Side-chain swaps in a minibinder against a bacterial response regulator

The target was a bacterial response regulator transcription factor, possibly just one domain of the protein. Its site ran from S9, E10, I11, L12 and H15, past R55 and the loop from D82 to Y85, to Q87, Y88 and the stretch from D102 to S104.

Target sequence: MNVLLVDDSEILRNHLMTILAEMENVTIVGESIDTESAIRDIKKKRPDLMILDIRIPGEGGIHVLKTAKEKYPDMRVIIYTDYPYPQYQTKCIELGADYFFDKSTETEKMIDKIRQLAWETGAR

Starting binder: SEERRERIYERMMRIQDRIFKVIDRAFLRGRNTPSDIIDALGREVEDDEDGDEDFREVVRELMSALASLPSISFFQARKLAKAIVQRFFEAALQ

Here is the predicted structure of the unmutated complex.
């Protein structure tokens, strides 16, 4: 399962890469730090899963989500953010986000979901 | 109203972003003890030309919480800052 990480925090991206590297069926195909690079990388790399923060430089993660789902509707998108406000969660779900996780309280749930998705992709 | 709640969330995000930048810089530079973070937050308040009183009050609460800790990790520091921002604005969001 090819994964794109979209977050402007180097420390967070390094942490996630360490966790995901322990998963056999997961390959990190890129890291994007802003809206423009994220949109370029989803087109170039065509990931199976994008882990996307809402608050990134440029137009923001909601714009990336909208673009990704309009152009690549089969791409799975996990929103993973420190800004889990109700109206953003509602908006992300309306735009087709597959999952929404709070960085401060739901990281283990997100990791379990990624492991499940990787297993489902490998078992095909 | 919906517009009022959106403006409050926008203020929370701006304050949280400013604090996260200070925390991230401290950990990237290896100056990341509670005392180091307190000093960096103090400099951010001194450089606040706009005089954002909510930002200053949130930072004071964060500095007070940090002062009681012998050490803190990057994830704990961000989580603490986020919790203080959320608590500070809780009444305004009802």
């Amino acid at each position: 399962m090819n994964v794109l990480l979209v977050d402007d925090s180097e420390i967070l991206r390094n942490h996630l890469m360490t966790i995901l590297a322990e998963m056999e069926n997961v390959t990190i195909v890129g890291e994007s730090i802003d809206t423009e690079s994220a949109i370029r990388d989803i087109k170039k790399k065509r990931p199976d899963l994008m882990i996307l923060d809402i608050r990134i430089p440029g137009e923001g993660g909601i714009h990336v989500l909208k673009t990704a789902k309009e152009k690549y509707p089969d791409m799975r998108v996990i929103i993973y953010t420190d800004y889990p406000y109700p109206q953003y969660q509602t908006k992300c779900i309306e735009l087709g986000a597959d999952y929404f996780f709070d960085k401060s309280t739901e990281t283990e749930k997100m990791i379990d979901k990624i492991r499940q998705l990787a297993w489902e992709t490998g078992a095909r | 109203s919906e517009e009022r709640r959106e403006r409050i969330y926008e203020r929370m995000m701006r304050i949280q972003d400013r604090i996260f930048k200070v925390i991230d810089r401290a950990f990237l530079r290896g100056r990341n003890t509670p005392s180091d973070i307190i000093d960096a937050l103090g400099r951010e308040v001194e450089d606040d030309e706009d005089g954002d009183e909510d930002f200053r009050e949130v930072v004071r609460e964060l500095m007070s919480a940090l002062a009681s800790l012998p050490s803190i990790s990057f994830f704990q520091a961000r989580k603490l800052a986020k919790a203080i921002v959320q608590r500070f604005f809780e009444a305004a969001l009802q």

That opening description uses the target's own numbering. The binder had 94 residues and met the target with its first and fourth helices. Each round made swaps in the baseline, the best binder so far. All structures and binding effects here were computed, not measured, and may be mistaken.

Round 1 tried F74Y in the binder's fourth helix, where the phenylalanine rested against target I11. Computed binding went down, and the swap was dropped. Tyrosine still met I11 and binder F75 reached target L12, but binder K82 lost its salt bridge to target D82. A hydroxyl may be a poor fit beside this hydrophobic patch.

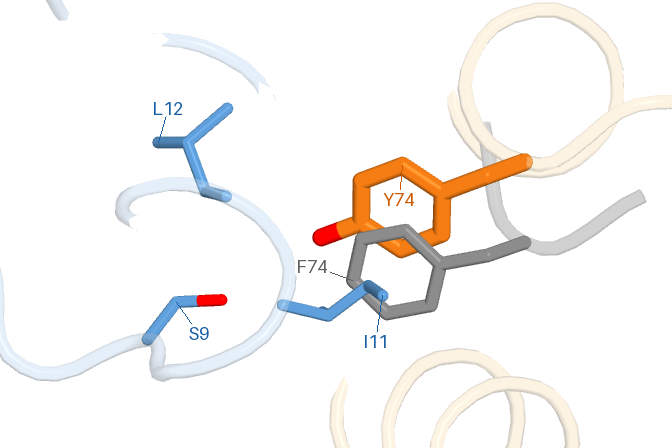
F74Y near target S9, I11 and L12, with the old side chain gray, the new one orange and target residues blue. Each close-up shows one of several predicted models, with close polar atoms joined by dashes; the text counts only contacts that most of the models share.

Round 2 made Q16E in the first helix. The glutamine had hydrogen-bonded to the backbone of target D82 and leaned on target Y83. The variant was far less likely to bind, by the model, and was discarded. It could not be placed reliably on the target. Glutamate has nearly the same shape but brings a negative charge near D82, so this spot may prefer a neutral amide.

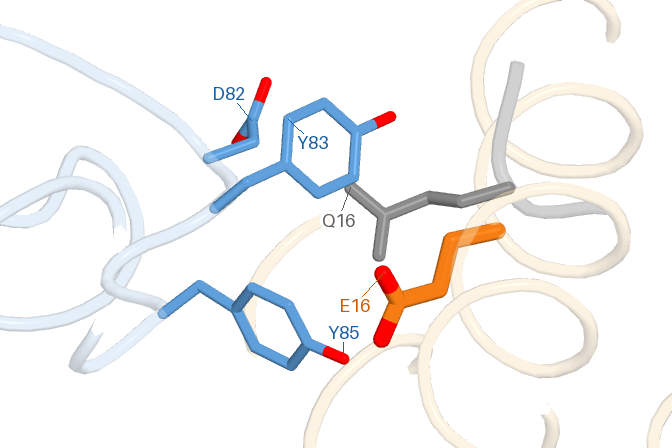
Q16E with target D82, Y83 and Y85.

Round 3 combined M12I and R78A. Binder M12 lay against target Y85, while R78 formed a salt bridge with target D82 and sat near the like-charged target K103. The pair was predicted to destabilize the complex and was not kept. Isoleucine only grazed Y85, alanine made no lasting contact, and binder Y9 let go of target P86. New contacts from binder D24 and F27 to target S9 and I11 apparently did not make up for this, though either swap could have been responsible.

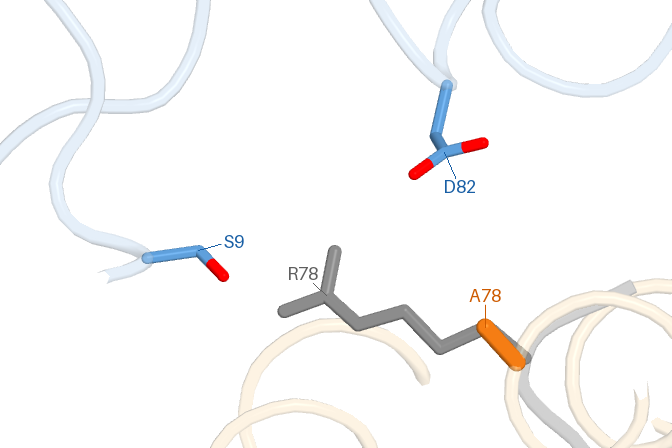
R78A with target S9 and D82.

Round 4 paired Q16K with D17E. Next to the glutamine's hold on target D82 and Y83, binder D17 had a salt bridge to target R55 and a hydrogen bond to Y83. The swaps were expected to hurt badly, so the baseline stood. No dependable binding arrangement emerged. Both side chains grew longer, which may have upset closely spaced polar contacts.

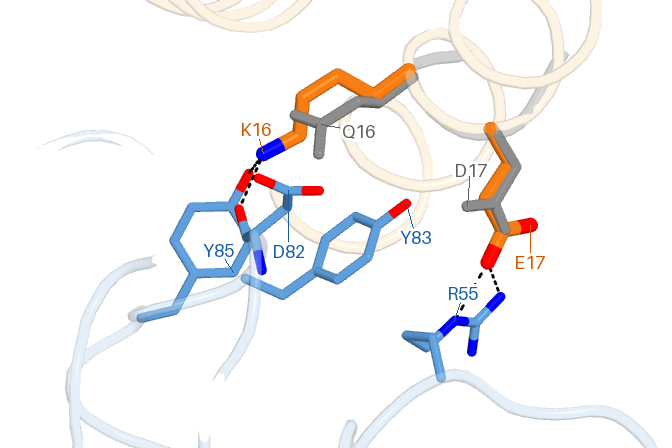
Q16K and D17E with target R55, D82, Y83 and Y85.

Round 5 tested F55L in the third helix, at a residue with no regular target contact. Computed binding stayed about level, and the phenylalanine was retained. Leucine also stayed clear of the target, and the loss of binder Y9's contact with target P86 seemed to matter little.

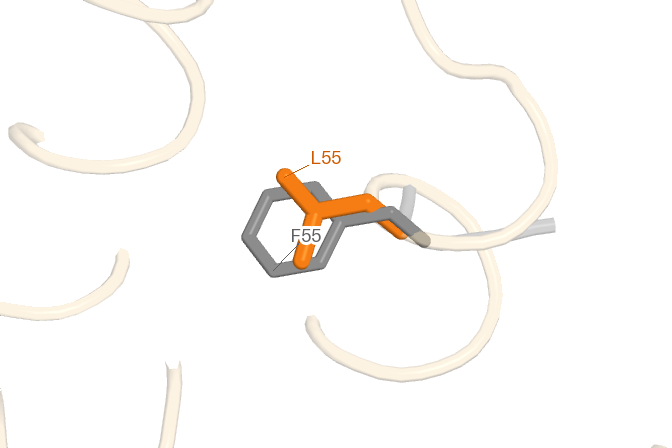
F55L, with no target residue close enough to draw.

Round 6 brought Y9Q and M13Y to the first helix. Binder Y9 lay across target Y85, P86 and Q87, and M13 nestled among target R55, Y83, Y85 and Y88. Computed binding fell steeply, and both swaps were rejected. The binder's placement became uncertain. Removing a broad ring at 9 could explain that, as could forcing a rigid one into the space that flexible methionine had filled.

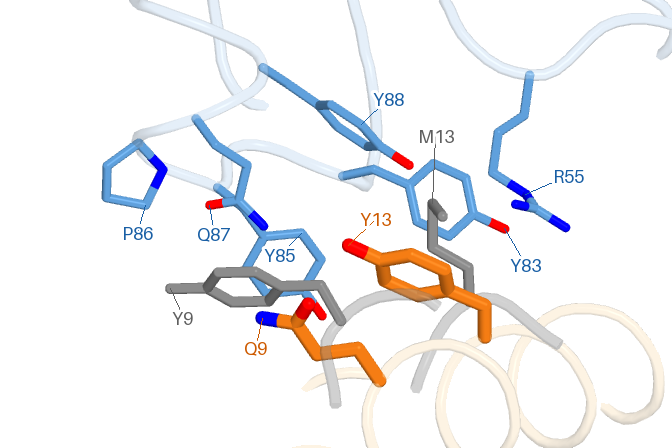
M13Y and Y9Q with target R55, Y83, Y85, P86, Q87 and Y88.

Round 7 put in Y9R and F74Q, replacing the binder rings that touched target Y85 to Q87 and target I11, respectively. By the model, this design was much less likely to bind, and it went no further. It had no trustworthy position on the target. Polar side chains probably covered those surfaces poorly, but their separate effects were unknown.

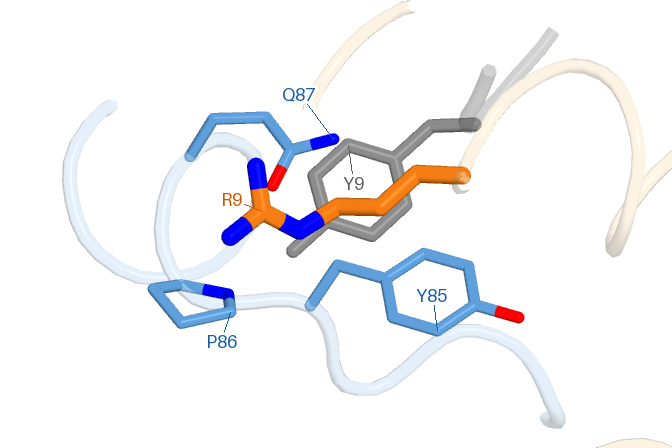
Y9R with target Y85, P86 and Q87.

Round 8 changed neighboring methionines with M12Y and M13E. The first had touched target Y85, and the second target R55 and the surrounding tyrosines. A large destabilization was predicted, and the baseline was unchanged. The model settled on no clear complex. A charge among the tyrosines, extra bulk beside Y85, or both may have been the cause.

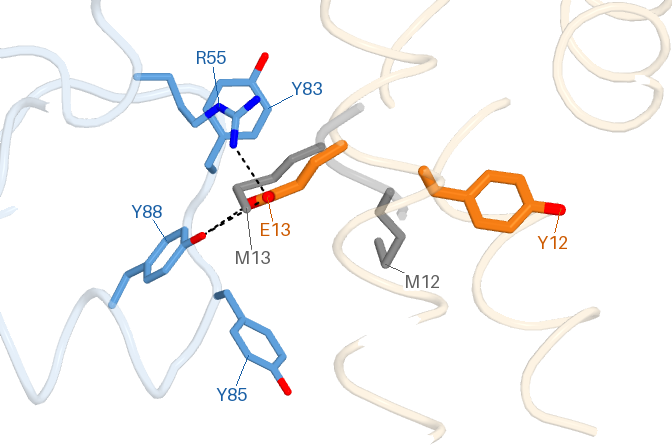
M13E and M12Y with target R55, Y83, Y85 and Y88.

Round 9 joined M13E with F74I, altering the methionine in the tyrosine cluster and the ring against target I11. This was expected to hurt, and was set aside. Glutamate formed a salt bridge with target R55 and a hydrogen bond to target Y88, but lost Y85. Isoleucine kept I11, and binder F75 gained target L12. The new polar bonds may not have repaid the cost of shielding a charge from water, although F74I could also have contributed.

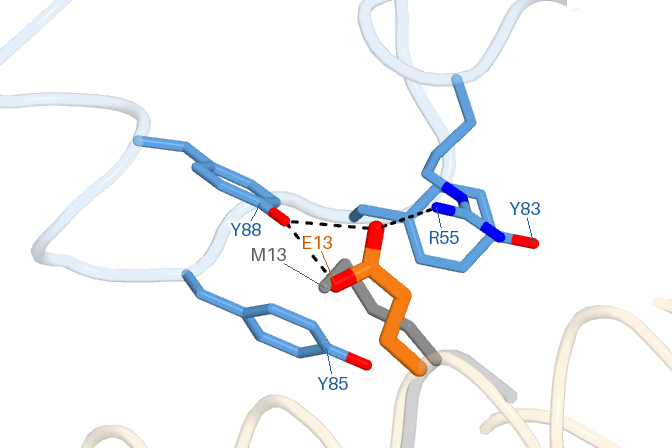
M13E with target R55, Y83, Y85 and Y88.

Round 10 introduced D24E and R60E. Binder D24, in the first helix, just brushed target S9 and I11, while R60, in the third, had no persistent contact. Computed binding went up, and this became the baseline. E24 now rested against S9 and I11 and hydrogen-bonded to S9 and to the backbone of target E10 and I11. An extra methylene plausibly brought the carboxylate to the start of the target helix, where free backbone NH groups welcome an acid. E60 stayed off the interface, but its share was not tested separately.

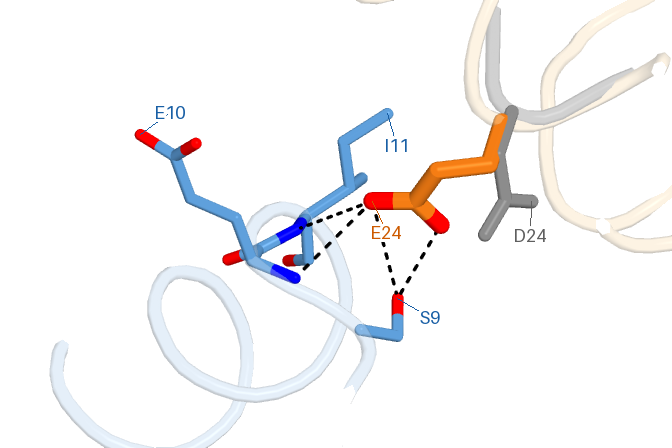
D24E with target S9, E10 and I11.

Round 11 made G51E in a binder loop that did not engage the target. The variant was about as likely to bind, by the model, and was not adopted. Glutamate found no partner either, presumably because it was too far away.

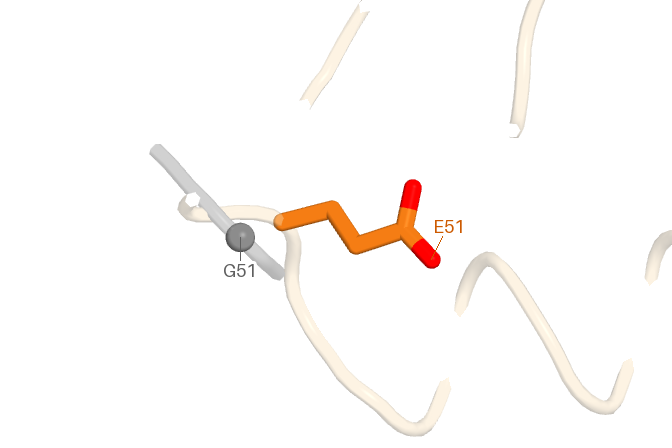
G51E, with no target residue near enough to show.

Round 12 applied E24D and L28A. Binder E24 held the hydrogen bonds around target S9 to I11, and L28, further along the first helix, touched I11. The swaps were predicted to destabilize the complex severely and were abandoned. Neither shorter side chain kept hold of the target. Binder M13 also lost target R55, though binder Q16 and F20 gained contacts with target Y85 and Y83. The result fitted a need for reach at 24, with the lost leucine as a possible further cost.

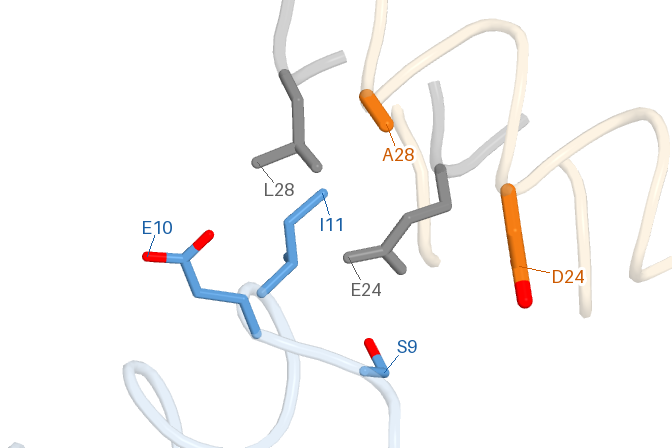
E24D and L28A with target S9, E10 and I11.

Round 13 tried M63I, at a third-helix position without stable target contact. Computed binding hardly moved, so methionine stayed. Isoleucine made no contact either, and this hydrophobic exchange away from the site appeared tolerable.

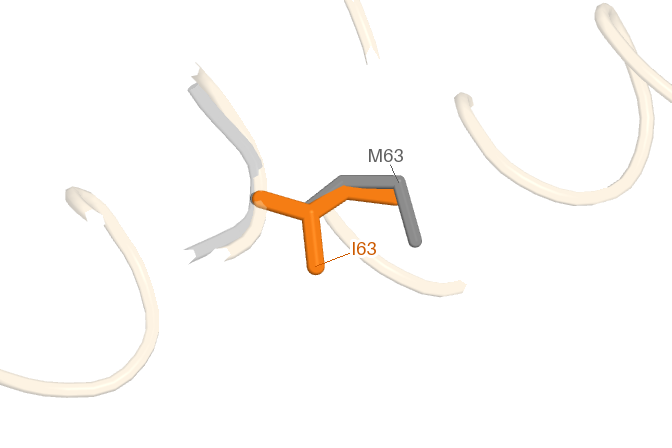
M63I, with no target residue in drawing range.

Round 14 combined Q16V and E24I, replacing the binder's hydrogen-bonding partners for target D82 and for target S9 to I11. The pair was expected to hurt greatly and was not carried forward. The model could not dock it with any certainty. Neither branched hydrocarbon side chain can form hydrogen bonds, so polar anchoring was probably lost at both places.

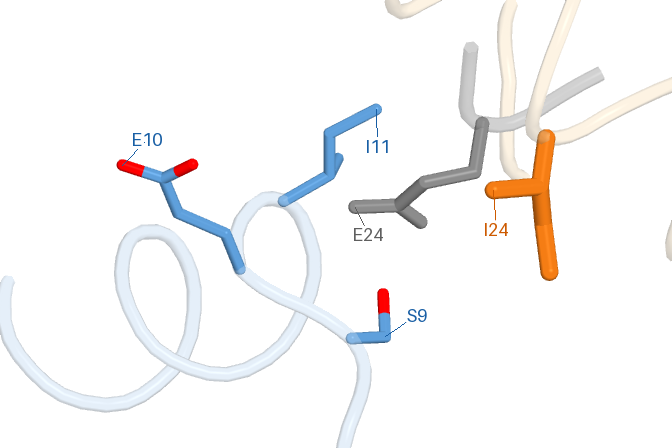
E24I with target S9, E10 and I11.

Round 15 made K82R and Q86P in the fourth helix. Binder K82 had salt bridges to target D82 and D102, hydrogen bonds to the D82 backbone and target S104, and contact with target P84. Binder Q86 had no consistent partner. The swaps were predicted to stabilize the complex, and both entered the baseline. Arginine kept those interactions except the S104 hydrogen bond, and binder E10 gained a salt bridge to target R55. Its broad charged group may suit the paired aspartates. The proline made no lasting contact and would normally strain a helix, so the contacts did not settle which swap helped.

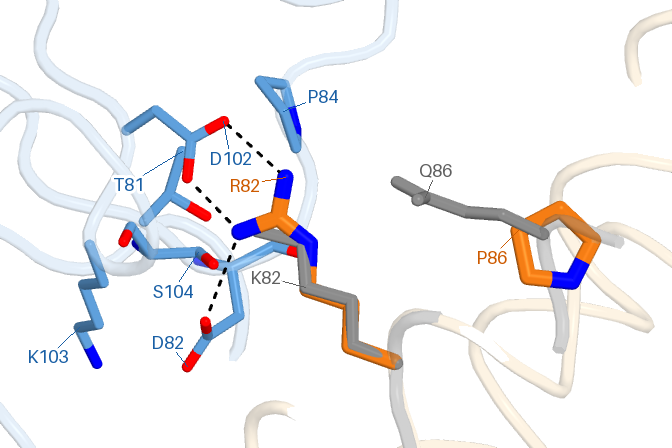
K82R and Q86P with target T81, D82, P84, D102, K103 and S104.

Round 16 tested K79E, where the fourth-helix lysine only skimmed target S104. The design was more likely to bind, by the model, and replaced the baseline. Glutamate lay against S104 and hydrogen-bonded to it, a likely source of the gain. Binder M13 added a backbone hydrogen bond to target Y83, D17 settled against that ring, and F74 reached target L12. Meanwhile binder M12 lost target Y85, R82 lost target P84, and Q16 lost its bond to the D82 backbone, suggesting that those contacts were dispensable here.

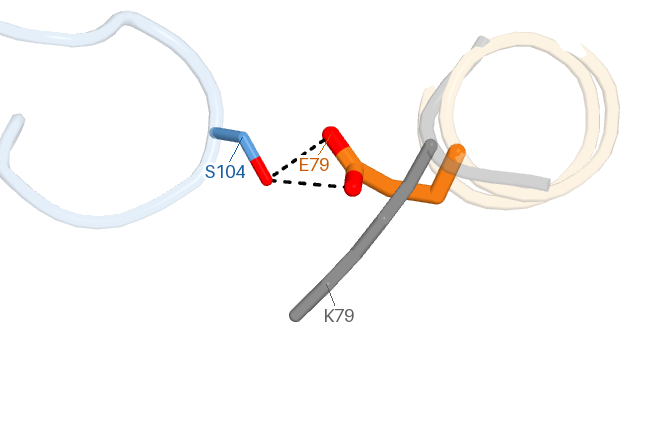
K79E with target S104.

Round 17 paired L28V with R82F. Binder L28 touched target E10 and I11, while R82 bridged target D82 and D102 and met S104. Computed binding dropped sharply, and the baseline was kept. Valine reached only I11, and phenylalanine lay against target P84 and S104 without any salt bridge. Binder Q16 gained a hydrogen bond to target Y85, but M13 and D17 loosened their hold on Y83, and E24 lost its bond to the I11 backbone. Leaving the aspartates without this positive partner was probably costly, though the shorter valine may have shared the blame.

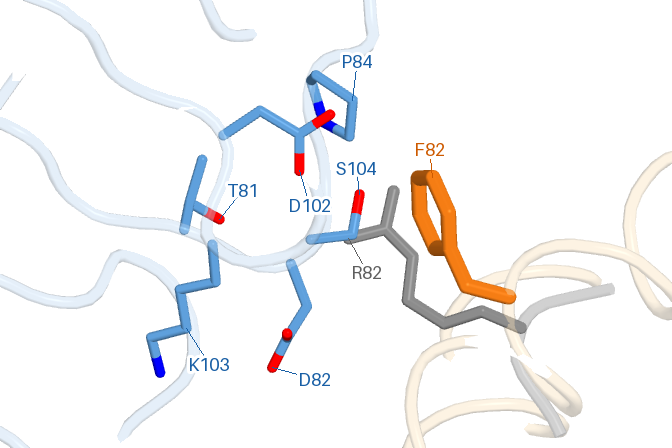
R82F with target T81, D82, P84, D102, K103 and S104.

The best design came from round 16 and carried D24E, R60E, K79E, K82R and Q86P. It had a confidently modelled interface and was predicted to be far more likely to bind than the start.

Final binder: SEERRERIYERMMRIQDRIFKVIERAFLRGRNTPSDIIDALGREVEDDEDGDEDFREVVEELMSALASLPSISFFQARELARAIVPRFFEAALQ

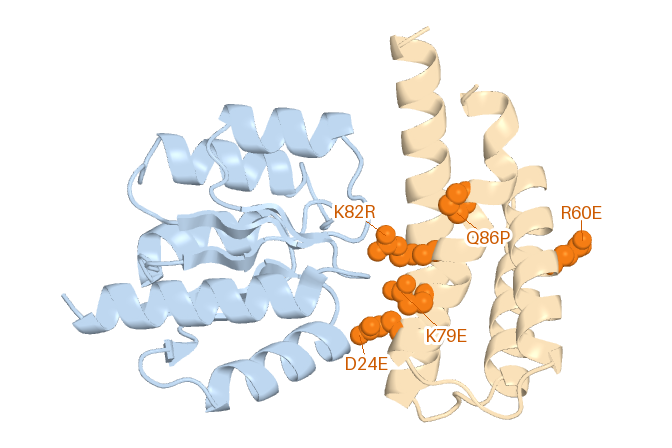
The final complex, with the target pale blue, the binder pale orange and side chains that differ from the start as orange spheres.

The predictions favored hydrophobic cover ringed by well-placed polar groups. On the binder's first helix, that meant an aromatic Y9 over target Y85 and Q87, a flexible nonpolar M13 among the target tyrosines, and a neutral Q16 beside target Y83. Binder E10 and D17 supplied acids for target R55, F20 lay against target D82, and E24 had the length to reach the start of the target helix. Binder L28, F74 and F75 covered the patch from target E10 to H15. On the fourth helix, the favored pattern was positive R78 and R82 facing the target's aspartates, with E79 accepting a hydrogen bond from target S104.

The predictions argued most directly against an acid at binder position 16 and a tyrosine at 74. Paired swaps also cautioned against charge or bulk at 13, loss of the ring at 9, shorter side chains at 24 and 28, and loss of positive charge at 78 or 82. The swaps tried at 51, 55 and 63, away from the interface, made little computed difference.